User: The target is a HEAT repeat protein from Actinomycetes: MTPSSPTAPPAGAHPRVLLAAAAAAFGEDAVVDWCCRLVGERERPDDPDLRWLGGSEDWPGYWCRVWGCRGLLYVWPPGEAGRGRTVDVVGQALRDEHWRVREMGLKVARARVLADLTGTVARLREDPNARVRAAAERALVALAAVDGPAD

The starting minibinder is: MKVIELFRKQLREFKKENPNPTPEQLKYFTFDFIMDAEDDEELGAGLAAMGLSPASVEDFLAAEYYAYQ

The two are predicted to dock like this:
């Protein structure tokens, strides 16, 4: 990715603002790709500074997966083909070994109403982590509301 | 500010379970607080206004905790 503006993310900015700035600097598709790669793959040497996603290199590696997943709250592909990849990546986050990645995946599944993931979300109602169980319940409510009566 | 008040409240609770916390325990506690607070729009805006992020945890603790010990 090559930035088209100053090379630093806005100081003192909420992740919503950071992701918007990253999309402006690198292109939204590139930021979506980056977020997906953080969840499913390792970082690449030429990736932008994690501060563009509200993160930092100083923290354990699973946080990169959390921040990649969180980025999908604020950037998303415009078409169905890209949606398939992001849905698969969120599904991978829901099965991550670390509970914080699973919790973040549930927040994305809820916010994006990822109905394809309903079965996986439902299984997380029995997750060993209480925060994951609570996030799963909230996500199921949102998914049911959209899939509710068609009239 | 609301986010600082919440930090201090949660720190008090943390210290009940972890008396005399080490710098490393405080670093990870503060990082976890930041990450959880950023999910809330109002608290996250407060963190942003303070310039508090995963990258600034140690500077924050120096200013808001160690200066008062």
């Amino acid at each position: 990715m090559t930035p088209s503006s100053p090379t630093a993310p806005p100081a003192g900015a909420h992740p919503r603002v950071l992701l918007a700035a990253a999309a402006a600097a690198f292109g939204e598709d590139a930021v979506v790709d980056w977020c997906c790669r953080l969840v499913g793959e390792r970082e690449r040497p030429d990736d932008p500074d994690l501060r563009w996603l509200g993160g930092s290199e100083d923290w354990p590696g699973y946080w990169c997966r959390v921040w990649g997943c969180r980025g999908l709250l604020y950037v998303w592909p415009p078409g169905e083909a890209g949606r398939g990849r992001t849905v698969d990546v969120v599904g991978q986050a829901l099965r991550d070994e670390h509970w914080r990645v699973r919790e973040m995946g549930l927040k994305v599944a809820r916010a994006r109403v990822l109905a394809d993931l309903t079965g996986t979300v439902a299984r997380l109602r029995e997750d060993p982590n209480a925060r994951v169980r609570a996030a799963a319940e909230r996500a199921l409510v949102a998914l049911a509301a959209v899939d509710g009566p068609a009239d | 500010m609301k986010v600082i008040e919440l930090f201090r409240k949660q720190l008090r609770e943390f210290k009940k379970e972890n008396p005399n916390p080490t710098p490393e325990q405080l670093k990870y506690f503060t990082f976890d607080f930041i990450m959880d607070a950023e999910d809330d729009e109002e608290l996250g805006a407060g963190l942003a206004a303070m310039g508090l992020s995963p990258a600034s945890v140690e500077d924050f603790l120096a200013a808001e905790y160690y200066a008062y010990q």

Where does it sit?

Advisor: Mainly through helix 2, it lies against the target's aromatic Trp59, Trp63 and Trp67 and pairs acidic side chains with target Arg70, Arg100, Lys107 and Arg131. All structures and outcomes here are computed predictions and may not reflect real binding.

User: Does editing the binder's methionine 35 to phenylalanine make a better or worse predicted binder?

Advisor: A better one, and this candidate becomes the running best. On helix 2, Met35 touches target Trp63 and Trp67, whereas Phe35 rests against Trp63, Val66, Arg70 and Met104. The ring probably fills this largely nonpolar patch better, although binder Pro54 loses contacts.

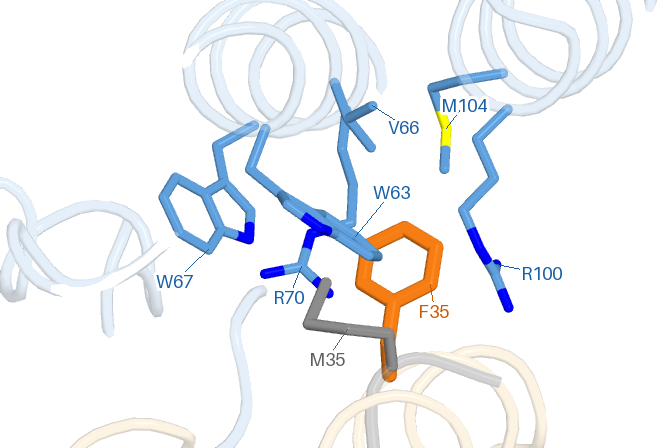
Methionine 35 to phenylalanine, with the old side chain gray, the new one orange and target residues, including Trp63, Val66 and Met104, blue. These views use one predicted model apiece and draw its polar contacts as dashes; the text follows the consensus of the predictions, so the two can differ.

User: True or false: glutamate 38 to tyrosine changes predicted binding very little.

Advisor: False; it deteriorates sharply. Glu38, on helix 2, forms a salt bridge with target Arg70, touches Pro15 and makes a backbone hydrogen bond to His14. With tyrosine, the binder cannot be placed reliably, perhaps reflecting lost charge and added bulk.

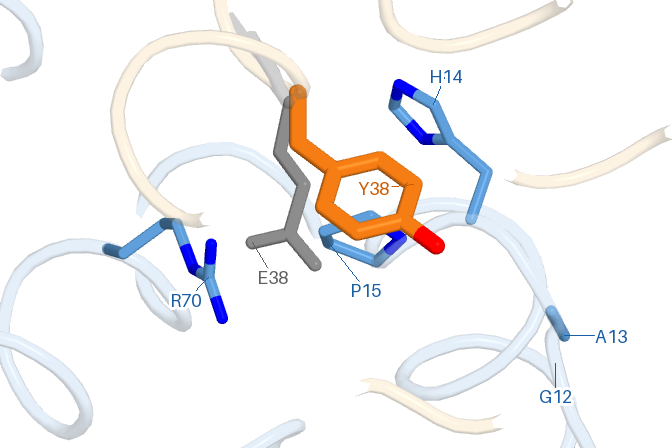
Glutamate 38 to tyrosine, near target His14, Pro15 and Arg70.

User: Does phenylalanine 35 to glutamate compromise modelled binding?

Advisor: Yes, severely. No dependable binding arrangement emerges, plausibly because a charge replaces the ring nestled against target Trp63, Val66 and Met104.

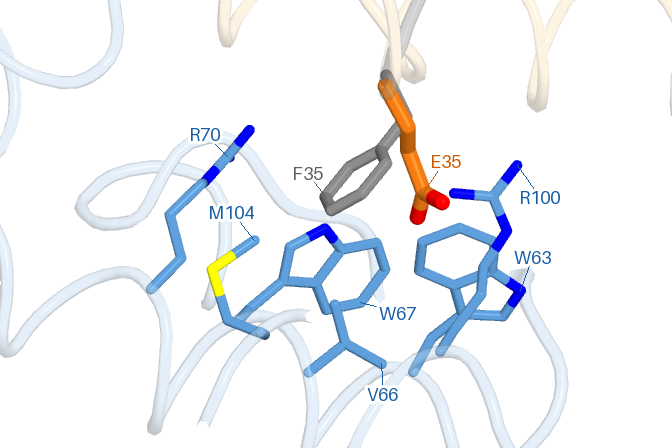
Phenylalanine 35 to glutamate, laid onto the earlier pose beside target Trp63, Val66 and Met104.

User: Does glutamate 41 to leucine enhance predicted binding?

Advisor: No, it reduces it. Glu41, on helix 3, only grazes target Arg16, and leucine makes no lasting contact. A loose attraction between opposite charges may be lost.

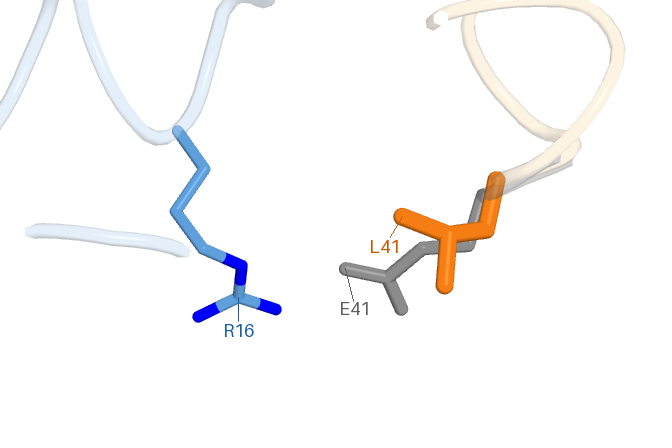
Glutamate 41 to leucine, near target Arg16.

User: Is the binder expected to be better or worse with leucine 47 to glutamine?

Advisor: Much worse. Leu47, on helix 3, has no consistent target contact, yet this candidate's placement becomes uncertain. The contacts do not explain it; leucine may support the binder's own fold.

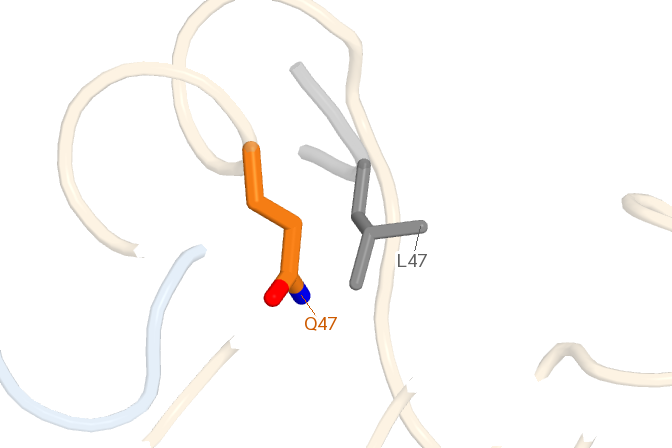
Leucine 47 to glutamine, with no target residue close enough to draw.

User: True or false: glutamate 38 to glutamine hardly alters computed binding.

Advisor: False; it weakens. Glutamine keeps the contacts with target His14 and Pro15, but the salt bridge to Arg70 becomes a hydrogen bond. The side chains are similar in size, which suggests that the charge matters.

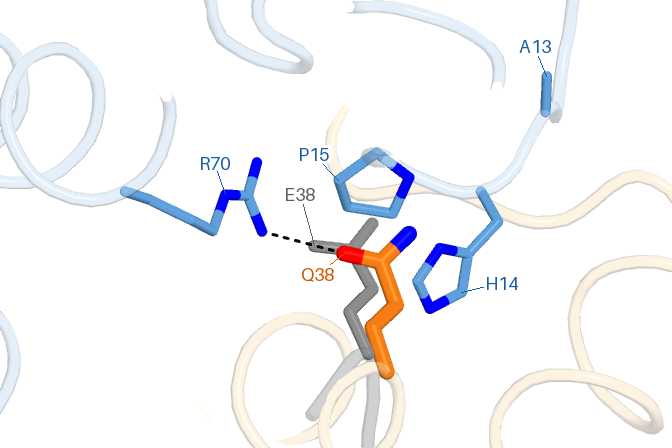
Glutamate 38 to glutamine, near target His14, Pro15 and Arg70.

User: Does glutamate 38 to threonine compromise predicted binding relative to the running best?

Advisor: Yes, greatly. The binder finds no convincing position. Threonine cannot form the salt bridge with target Arg70, and its branching near the backbone may suit the helix poorly.

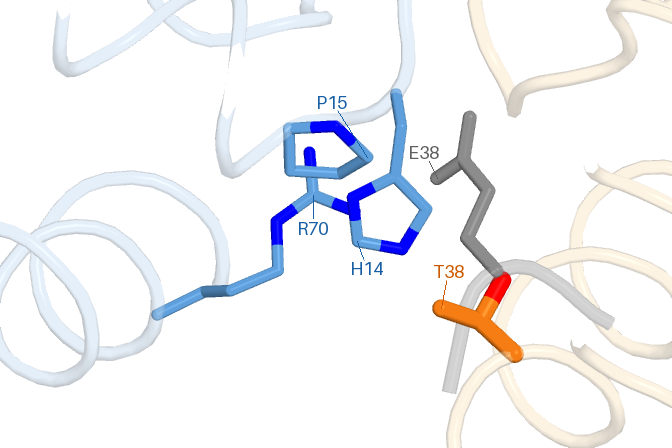
Glutamate 38 to threonine, beside target His14, Pro15 and Arg70.

User: Does glutamate 38 to methionine enhance modelled binding?

Advisor: No, it reduces it drastically, leaving the complex ill-defined. Methionine is long and flexible but offers target Arg70 no charge, so reach alone seems insufficient.

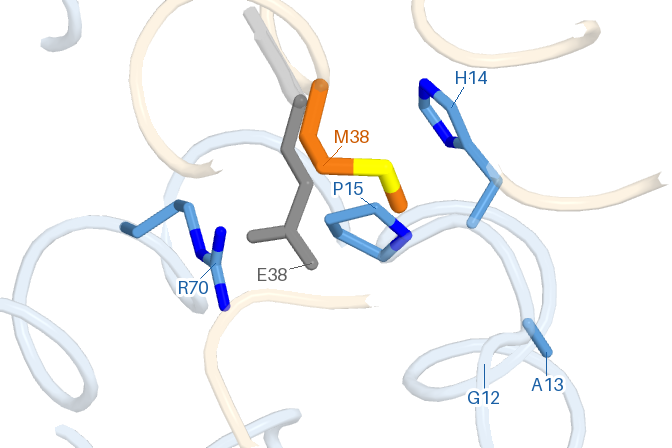
Glutamate 38 to methionine, with target His14, Pro15 and Arg70.

User: Does alanine 48 to leucine give a better or worse predicted binder?

Advisor: A far worse one. Ala48, on helix 3, brushes target Gly12, Ala13 and His14, and with leucine no reliable fit appears. There may be too little room beside that loop.

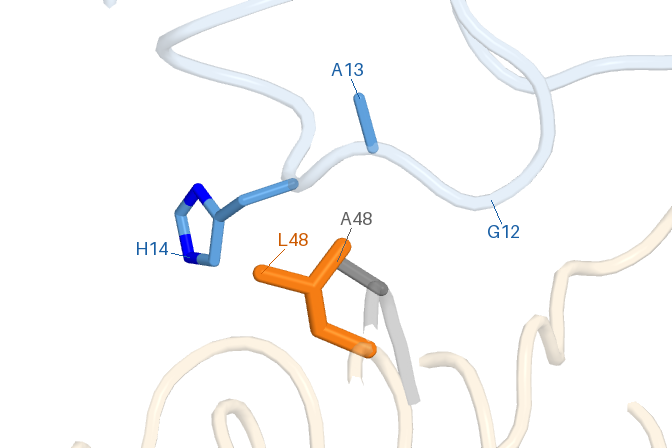
Alanine 48 to leucine, near target Gly12, Ala13 and His14.

User: True or false: tyrosine 28 to phenylalanine leaves expected binding about the same.

Advisor: False; it deteriorates. Tyr28, on helix 2, leans against target Trp59, and phenylalanine touches both Trp59 and Pro60. The contacts do not show why losing the hydroxyl hurts.

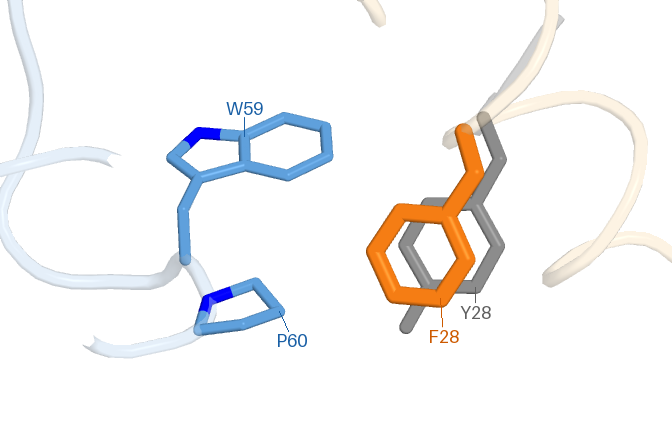
Tyrosine 28 to phenylalanine, beside target Trp59 and Pro60.

User: Is aspartate 39 to asparagine predicted to compromise binding?

Advisor: Yes, it is. This helix 2 position trades a salt bridge with target Lys107 for a hydrogen bond to Arg70. A neutral amide probably suits these positive surroundings less well.

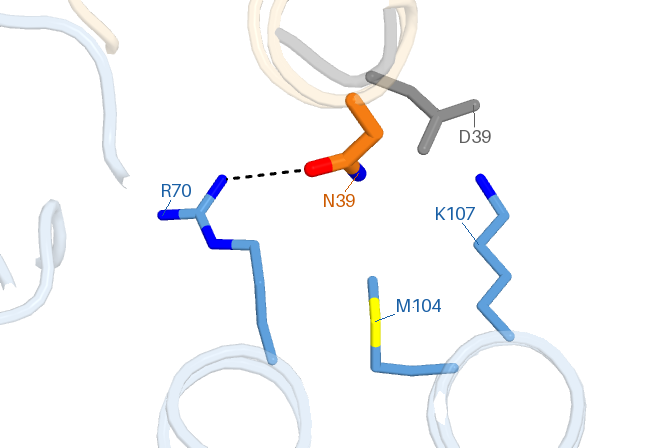
Aspartate 39 to asparagine, near target Arg70, Met104 and Lys107.

User: Does glutamate 41 to proline enhance computed binding?

Advisor: No, it falls steeply, and the binder's position is unresolved. Beyond removing the charge near target Arg16, proline may distort helix 3 by constraining its backbone.

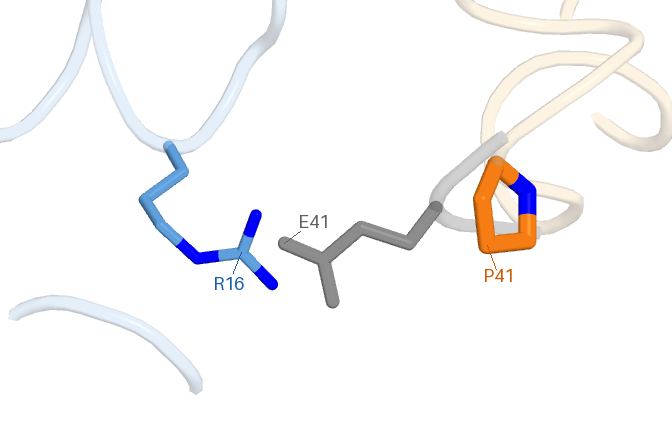
Glutamate 41 to proline, beside target Arg16.

User: Is the prediction better or worse for glutamate 38 to serine?

Advisor: Worse. Serine retains the contacts with target His14 and Pro15 but replaces the Arg70 salt bridge with a hydrogen bond. As with glutamine, a neutral polar group appears to be only a partial substitute.

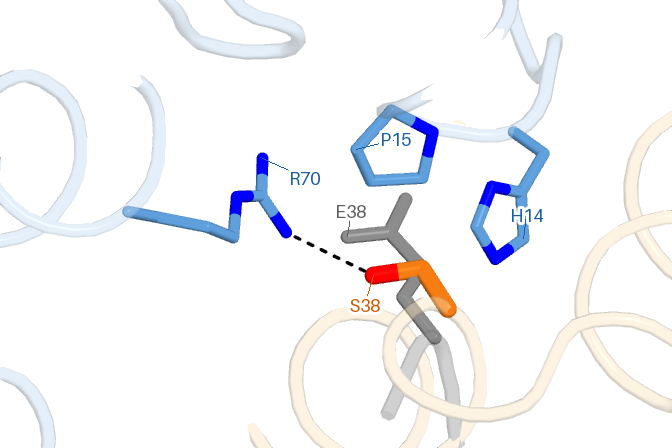
Glutamate 38 to serine, near target His14, Pro15 and Arg70.

User: True or false: glutamate 41 to tyrosine makes little difference to modelled binding.

Advisor: False; it deteriorates greatly, with no trustworthy placement. Glutamate's glancing contact with target Arg16 hardly explains so large a loss, though the bulky ring may be hard to accommodate.

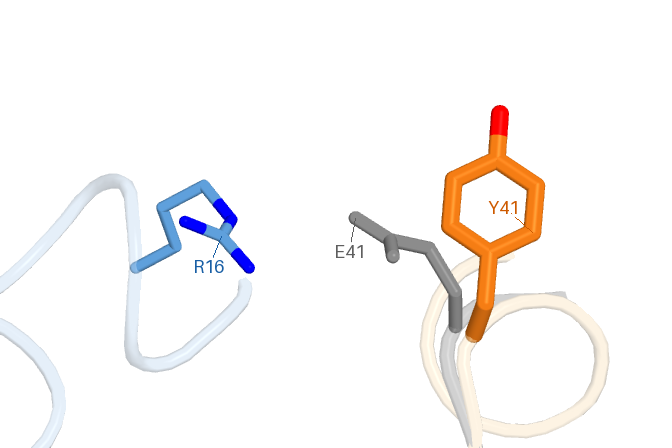
Glutamate 41 to tyrosine, with target Arg16.

User: Does phenylalanine 35 to serine compromise expected binding?

Advisor: Yes, badly. This candidate settles into no clear orientation. Serine is probably too small and polar to replace the ring against target Trp63, Val66 and Met104.

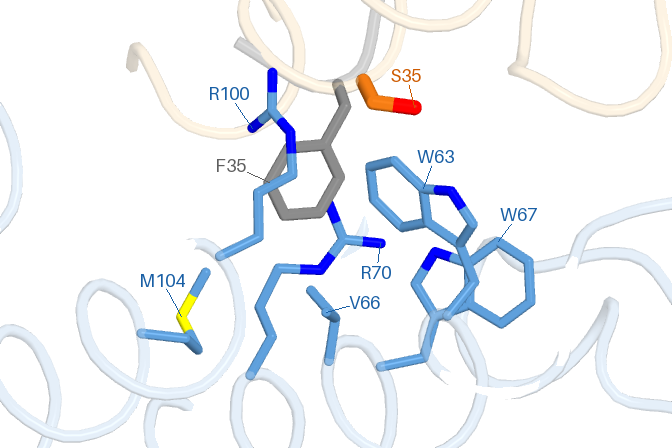
Phenylalanine 35 to serine, laid onto the earlier pose near target Trp63, Val66 and Met104.

User: Does leucine 52 to tryptophan enhance predicted binding?

Advisor: No, it reduces it heavily, and the arrangement becomes uncertain. Leu52 lies in a binder loop without persistent target contact, so the interface offers no explanation. The larger ring might disturb the binder's internal packing.

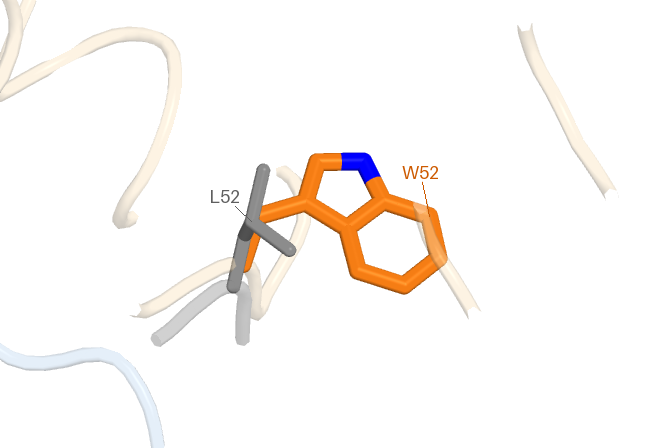
Leucine 52 to tryptophan, with no target residue near enough to show.

User: Does phenylalanine 31 to tyrosine make a better or worse modelled binder?

Advisor: A far better one, and it becomes the running best, retaining Phe35. On helix 2, Phe31 contacts target Trp59, Trp63 and Trp67. Tyr31 instead lies against Trp59 and Pro60 and hydrogen bonds to the backbone of target Asp58, so its hydroxyl plausibly anchors the ring.

Elsewhere, binder Ile34 now meets target Trp59, binder Glu41 meets target His14, and binder Pro54 regains a backbone hydrogen bond to Trp59. Binder Lys27 and Tyr28 lose contact with Trp59, and binder Glu38 loses its backbone bond to His14.

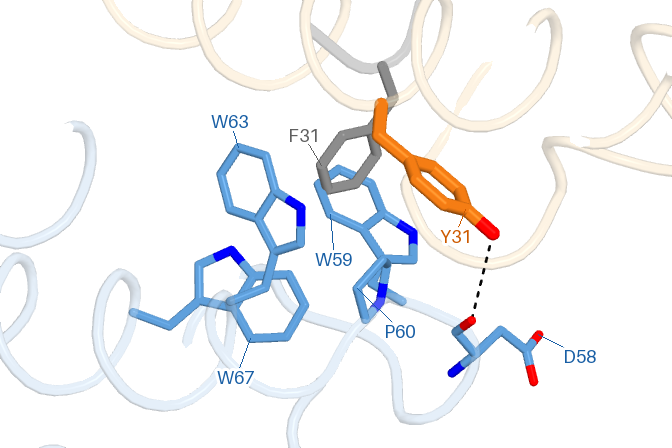
Phenylalanine 31 to tyrosine, among target Asp58, Trp59, Pro60, Trp63 and Trp67.

User: True or false: compared with this running best, serine 53 to aspartate changes predicted binding very little.

Advisor: False; it deteriorates sharply. Ser53, in a binder loop, has no regular target partner. Aspartate gains a salt bridge with target Arg51, and binder Asp39 gains one with target Lys107. However, binder Glu41 leaves target His14, and binder Pro54 loses its backbone bond to target Trp59. An altered loop may cost more than the new charge pairs provide.

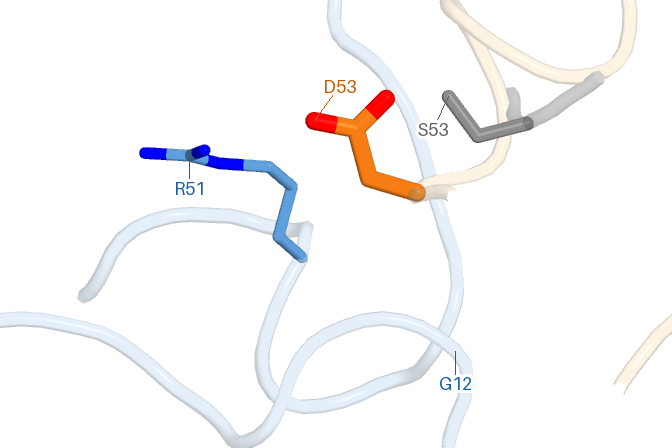
Serine 53 to aspartate, near target Gly12 and Arg51.

User: Does tyrosine 31 to tryptophan compromise computed binding?

Advisor: Yes, severely. Tryptophan loses the hydrogen bond to target Asp58 and the packing against Trp59 and Pro60, finding no stable replacement. The binder shifts, and its Ile34, Glu41 and Pro54 lose the contacts gained with tyrosine. The larger ring probably cannot fit the same way.

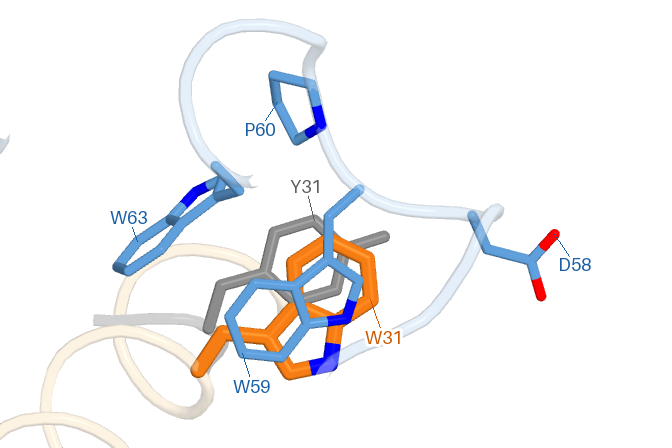
Tyrosine 31 to tryptophan, near target Asp58, Trp59, Pro60 and Trp63.

User: Which candidate is best overall?

Advisor: The one carrying methionine 35 to phenylalanine and phenylalanine 31 to tyrosine. It is predicted to bind far better than the start, with a confidently modelled interface.

Its sequence is: MKVIELFRKQLREFKKENPNPTPEQLKYFTYDFIFDAEDDEELGAGLAAMGLSPASVEDFLAAEYYAYQ

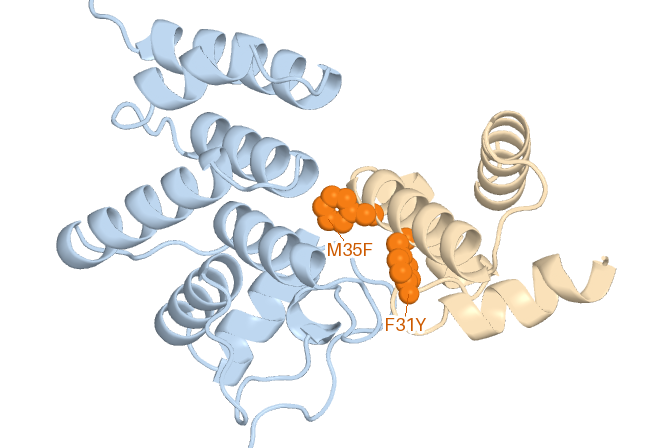
The final complex, with the target pale blue, the binder pale orange and the binder's edited Tyr31 and Phe35 as orange spheres.

User: What does this target want from a binder?

Advisor: The predictions favor well-fitted aromatics on helix 2: tyrosine at 31, reaching the target's Asp58 backbone beside Trp59 and Pro60, and phenylalanine at 35, against target Trp63, Val66, Trp67, Arg70 and Met104. Binder Tyr28, Ile34 and Pro54 add packing around target Trp59 and Pro60.

They also favor acids facing the target's positive charges. In the final design, binder Asp32 pairs with target Arg100, Asp36 with target Arg100 and Arg131, Glu38 with target Arg70, and Glu41 with target Arg16.

On the binder, the predictions argue against removing the charge at 38, 39 or 41, placing serine or glutamate at 35, using tryptophan at 31, dropping the hydroxyl at 28 or enlarging Ala48. They also favor keeping Leu47, Leu52 and Ser53, where the substitutions tried are costly even though these residues make no steady contact with the target.